User: The target is a DUF2442 domain-containing protein from Verrucomicrobiales.

Target sequence: MSTTLDTTQPTLQDCEVACLRVTEDFRLSLRFRDGLVAELDFRDDLAEDHGPMSEPLRDPAYFAQVAIEDGVLVWPHGYDIDPVTLHTWARQGYIA

Starting antibody Fv, numbered sequentially along each chain: VH: EVQLVQSGAEVKKPGSSVKVSCKASGYTFTLYRIHWVRQAPGQGLEWIGYISTYNGNTKYAQKFQGRVTLTSDKSTSTAYMELSSLRSEDTAVYYCARYRSYSVYKQVWGQGTTVTVSS VL: DIQMTQSPSSLSASVGDRVTITCRASEHISNKLSWYQQKPGKVPKLLIYNANYLIEGVPSRFSGSGSGTDFTLTISSLQPEDVATYYCQHFDSYSWTFGQGTRLEIK

Expert: All structures and binding outcomes here are a computer model's predictions, not measurements.

User: What does heavy-chain R100N do?

Expert: Computed binding goes down. In CDR-H3, Arg100 forms a salt bridge with target Asp80, hydrogen-bonds to the backbone of target Glu69 and lies against both. The mutant cannot be placed reliably, but asparagine probably lacks the reach and charge for this acidic patch. The starting antibody remains the working design.

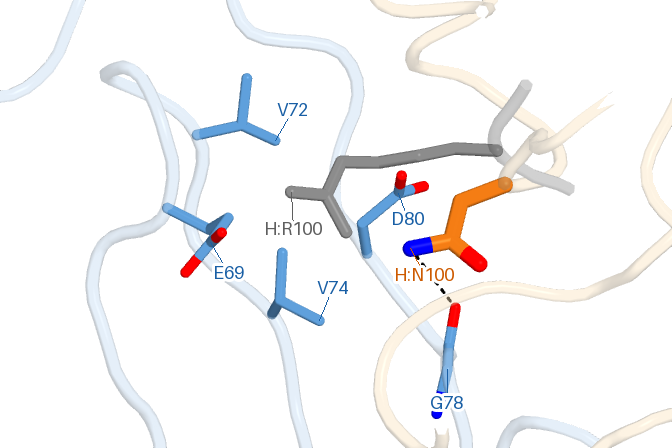
Heavy-chain R100N, with the old side chain gray, the new one orange and target residues, including Glu69 and Asp80, blue. In every panel, a dashed line is a polar contact in that particular model; a bond that most other predictions lack is treated as absent in the text.

User: And heavy-chain S103Y?

Expert: This mutant is predicted to bind more weakly, so serine stays. Ser103 in CDR-H3 only grazes target Asp80, Asp82 and Pro83. A bulky ring may crowd that space, though the mutant's structure is too uncertain to tell.

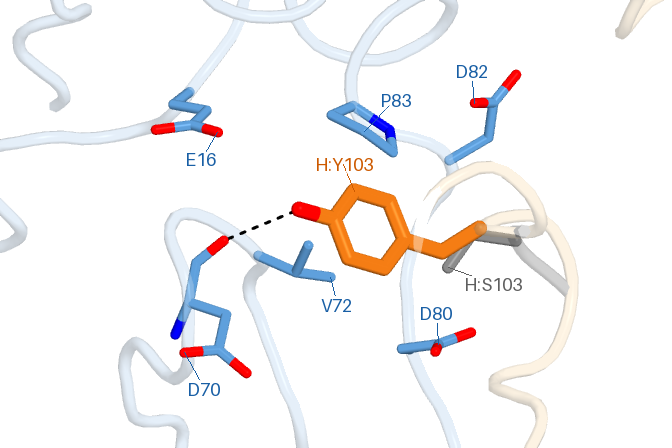
Heavy-chain S103Y near target Asp80, Asp82 and Pro83.

User: What about heavy-chain R98G?

Expert: The modelled interaction gets weaker, and Arg98 is kept. It sits at the base of CDR-H3, paired with the negative charge of target Asp70. Glycine cannot make that salt bridge and may also loosen the loop, but no dependable structure confirms this.

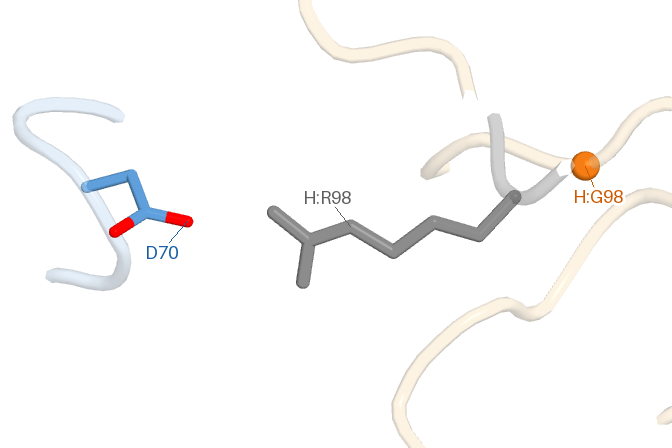
Heavy-chain R98G with target Asp70.

User: How does heavy-chain Y102H fare?

Expert: Computed binding goes up, and His102 enters the working design. In CDR-H3, Tyr102 rests against target Tyr79 while its backbone hydrogen-bonds to target Asp80. Histidine keeps both contacts, packs against Asp80 and adds hydrogen bonds to its backbone and side chain. The backbone of heavy-chain Ser103 also bonds to Asp80.

The smaller polar ring seems to fit well enough to offset two losses: heavy-chain Tyr32's hydrogen bond to target Asp70 and heavy-chain Arg100's salt bridge to Asp80.

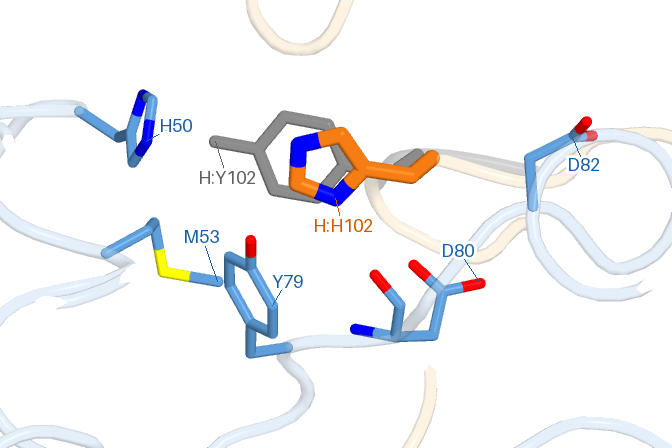
Heavy-chain Y102H beside target Tyr79 and Asp80.

User: What happens with light-chain N50Y?

Expert: Computed binding drops sharply, so Asn50 stays. This CDR-L2 residue lightly contacts target Asp82 and Val84. Tyrosine may be too large for the gap, a tentative reading because the mutant has no trustworthy bound arrangement.

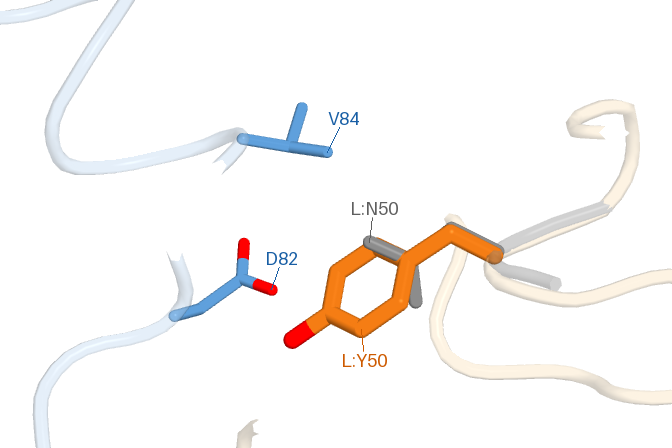
Light-chain N50Y near target Asp82 and Val84.

User: And heavy-chain Y27T?

Expert: The mutant is predicted to bind more weakly and is set aside. Tyr27 in CDR-H1 only brushes target Glu69, whereas threonine hydrogen-bonds to it, and heavy-chain Arg100 gains a salt bridge to target Asp70. These gains do not explain the decline. Perhaps the aromatic ring supports the loop's shape.

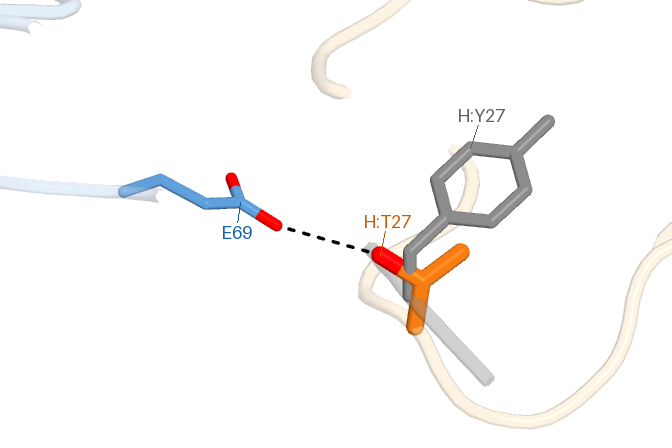
Heavy-chain Y27T with target Glu69.

User: What does heavy-chain S52N change?

Expert: The modelled interaction gets stronger, and the replacement is carried forward. Serine at this CDR-H2 position has no lasting target contact, while asparagine just reaches target Met53. Heavy-chain Ser103 and Lys106 now settle against target Val72, and Lys106 bonds to the backbone of target Asp70. Hydrogen bonds from heavy-chain Arg100 to the target's Glu69 backbone and from heavy-chain Ser101 to target Asp80 disappear. The benefit may be indirect, through the seating of CDR-H3.

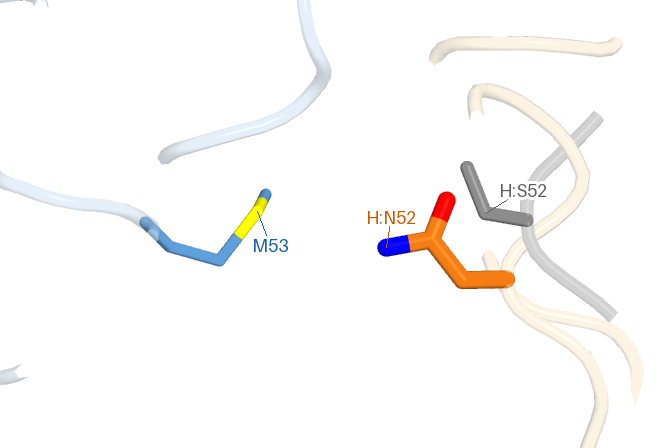
Heavy-chain S52N with target Met53.

User: What about N52A on the light chain?

Expert: Computed binding rises, so the working design takes the alanine. Asn52 in CDR-L2 skims target Gln9, and alanine makes no persistent contact. Elsewhere, heavy-chain His102 gains packing against target Ile81. Shedding a polar group with no good partner might help, but the local contacts offer no clear cause.

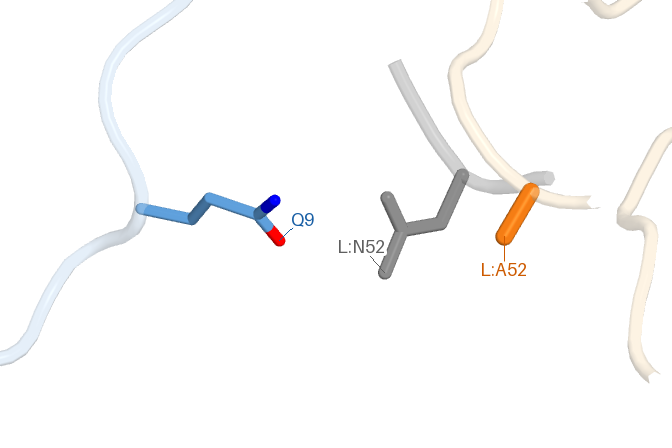
Light-chain N52A with target Gln9.

User: How does heavy-chain K106R compare?

Expert: It is predicted to bind much more weakly, and lysine stays. Lys106 in CDR-H3 forms salt bridges with target Glu16 and Asp70 and lies against target Val72. Arginine keeps the Glu16 bridge, along with packing and a backbone hydrogen bond at Asp70, but loses the Asp70 bridge and the Val72 contact. Heavy-chain His102 also loses packing on target Ile81 and Asp82, although heavy-chain Arg100 and Ser101 gain contacts. Positive charge alone seems insufficient, as arginine's broad tip may fit poorly between the two acids.

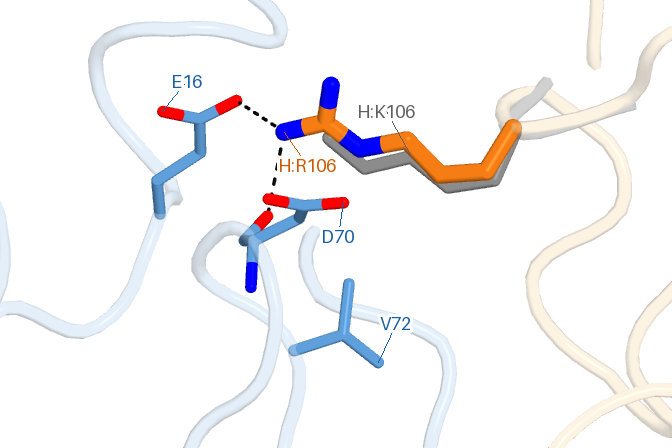
Heavy-chain K106R among target Glu16, Asp70 and Val72.

User: And heavy-chain Y27M?

Expert: The modelled interaction gets far weaker, so Tyr27 remains. Methionine gives up the faint contact with target Glu69. Heavy-chain Arg100 loses a salt bridge to target Asp80 that has re-formed in the working design, and heavy-chain His102 loses packing on target Ile81 and Asp82, despite gains elsewhere. As with threonine, the missing ring may matter for the shape of CDR-H1.

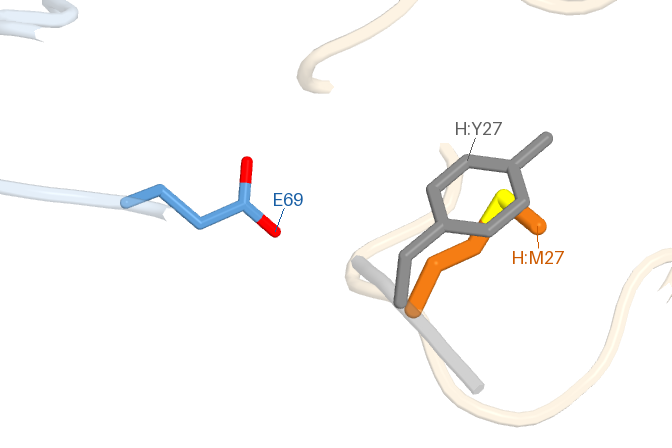
Heavy-chain Y27M with target Glu69.

User: What comes of heavy-chain S101I?

Expert: This mutant is predicted to bind more tightly and becomes the working design. Ser101 in CDR-H3 hardly engages target Asp80, while isoleucine packs against target Met53. Matching two hydrophobic side chains plausibly outweighs the loss of heavy-chain Arg100's bridge to Asp80 and heavy-chain His102's contact with target Ile81.

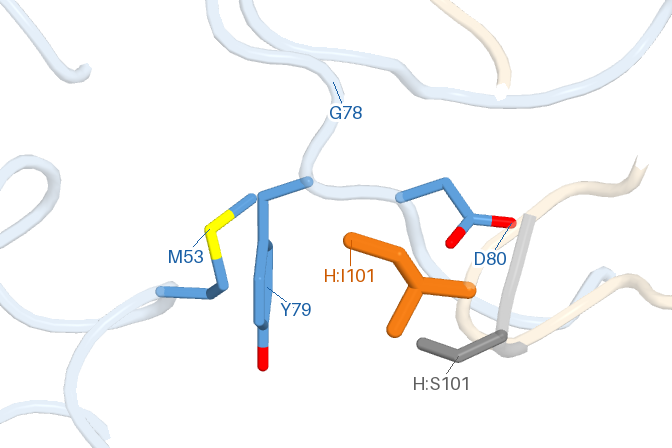
Heavy-chain S101I near target Met53, Tyr79 and Asp80.

User: What about heavy-chain K106Y?

Expert: Computed binding falls steeply, and Lys106 is retained. Tyrosine preserves the packing on target Asp70 and Val72 and the bond to Asp70's backbone, but offers only a hydrogen bond to target Glu16 in place of both salt bridges. Heavy-chain Leu31 and Tyr32 also lose contact with target Glu69, while Tyr32 and heavy-chain Arg100 pick up other contacts. Together with the arginine result, this suggests that the site needs a positive charge able to engage both acids.

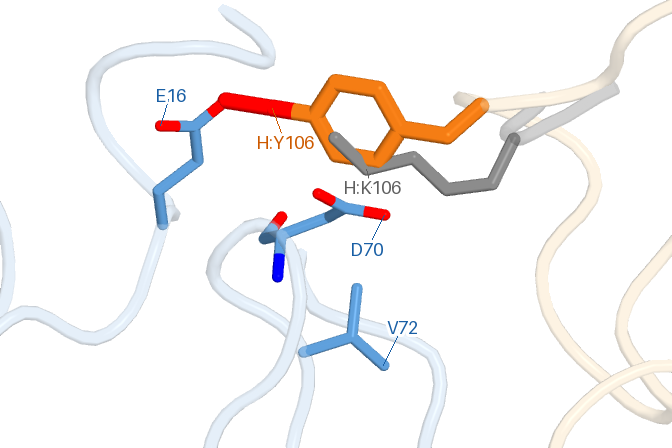
Heavy-chain K106Y among target Glu16, Asp70 and Val72.

User: How does light-chain D92Y fare?

Expert: The modelled interaction strengthens, and Tyr92 joins the working design. Neither residue at this CDR-L3 position makes steady contact with the target, and heavy-chain Ile101 loses its packing on target Met53, so the contacts leave the gain unexplained. Removing a negative charge might reduce repulsion from the acidic target.

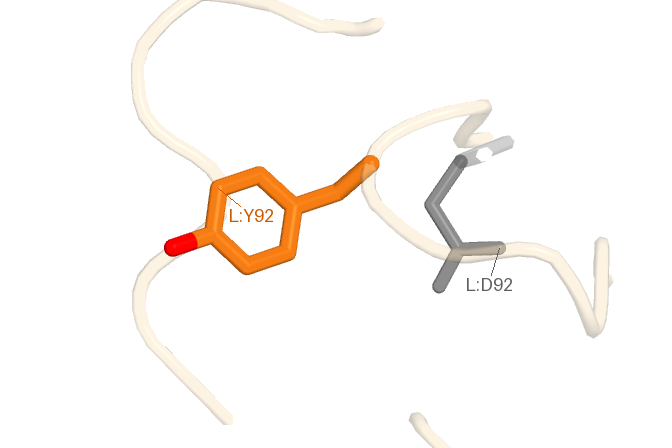
Light-chain D92Y, with no target residue close enough to draw.

User: And heavy-chain Y105L?

Expert: The mutant is predicted to bind far more weakly, so tyrosine stays. Tyr105 in CDR-H3 rests on target Leu12 and Pro83 and hydrogen-bonds to target Glu16. Leucine keeps the packing but cannot make that bond. Heavy-chain Lys106 also loses its salt bridge and hydrogen bond to target Asp70, and heavy-chain Ser103 its backbone bond to target Asp80. New links from heavy-chain Arg98 to Asp70 and light-chain Asn50 to target Asp82 apparently cannot compensate. Tyrosine's ring and hydroxyl may help position the whole loop.

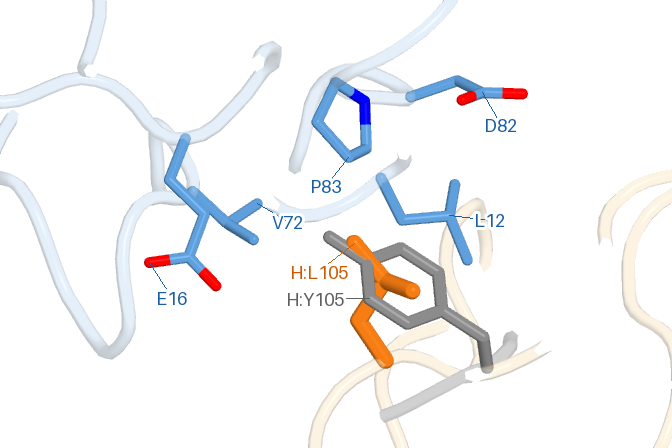
Heavy-chain Y105L near target Leu12, Glu16 and Pro83.

User: What does heavy-chain H102A do?

Expert: Computed binding goes down a long way, and His102 is kept. Alanine removes the ring that lies against target Tyr79 and supplies hydrogen bonds to target Asp80. That loss is the likely cause, although the mutant's placement is uncertain.

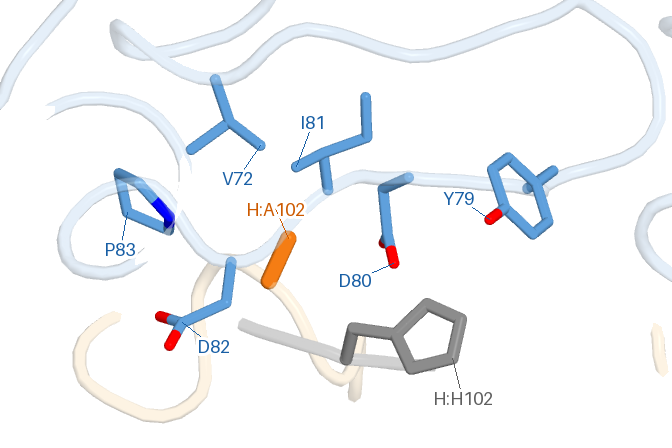
Heavy-chain H102A beside target Tyr79 and Asp80.

User: What about light-chain E56T?

Expert: The modelled interaction is essentially unchanged, so Glu56 stays. At the edge of CDR-L2 it only grazes target Gln13, and threonine makes no stable contact. This peripheral side chain seems to contribute little, and removing a negative charge is evidently not always a predicted gain.

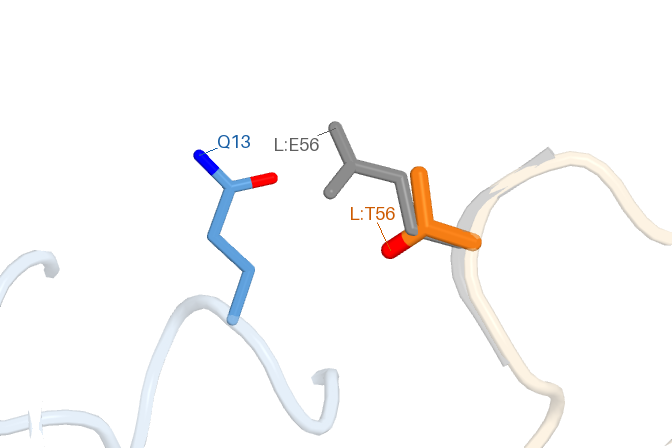
Light-chain E56T with target Gln13.

User: And light-chain Y49F?

Expert: Computed binding stays about level, and the working design keeps Tyr49. This framework residue packs against target Leu12 and Asp82 and hydrogen-bonds to Asp82. Phenylalanine loses the bond, keeps the packing and also reaches target Val84. Elsewhere, the backbone of light-chain Ala52 gains a bond to target Gln9, heavy-chain His102 loses one to target Asp80, and some packing shifts. These changes may cancel out, leaving the hydroxyl dispensable.

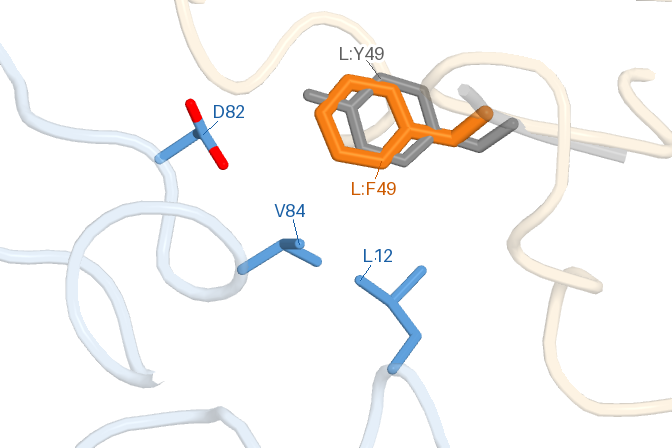
Light-chain Y49F near target Leu12, Asp82 and Val84.

User: Which design comes out best overall?

Expert: The one combining heavy-chain S52N/S101I/Y102H with light-chain N52A/D92Y. It is predicted to bind far more tightly than the starting antibody, and its interface is modelled with confidence.

Its sequence: VH: EVQLVQSGAEVKKPGSSVKVSCKASGYTFTLYRIHWVRQAPGQGLEWIGYINTYNGNTKYAQKFQGRVTLTSDKSTSTAYMELSSLRSEDTAVYYCARYRIHSVYKQVWGQGTTVTVSS VL: DIQMTQSPSSLSASVGDRVTITCRASEHISNKLSWYQQKPGKVPKLLIYNAAYLIEGVPSRFSGSGSGTDFTLTISSLQPEDVATYYCQHFYSYSWTFGQGTRLEIK

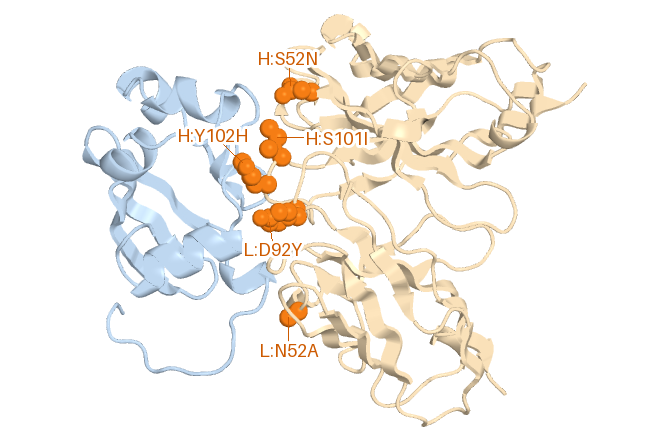
The whole final complex, with the target pale blue, the binder pale orange and side chains that differ from the start as orange spheres.

User: What does this target want from a binder?

Expert: The predictions favor a CDR-H3 that meets the target's acidic residues with well-placed positive charges and hydrogen bonds. On the heavy chain, that means Lys106 between target Glu16 and Asp70, Arg100 against target Glu69 and Asp80, and His102 and a small Ser103 bonding to Asp80. Heavy-chain Tyr105 combines packing on target Leu12 and Pro83 with a bond to Glu16.

Around this core, the modelled interface uses hydrophobic and aromatic side chains. Heavy-chain Leu31, Tyr32 and Tyr54 cover target Glu69, Val74, Pro76 and His77, and light-chain Tyr53 covers target Gln9 and Val84. Light-chain position 49 accepts tyrosine or phenylalanine. Heavy-chain Asn52 and Ile101 and light-chain Ala52 and Tyr92 are also favored, though none makes a firm target contact in the final model.

The predictions argue against removing the heavy-chain arginines at 98 and 100, trimming His102 to alanine, exchanging Tyr105 for leucine, or replacing Lys106 even with arginine. They also disfavor tyrosine's bulk at heavy-chain 103 or light-chain 50, and the loss of heavy-chain Tyr27, however little it touches the target.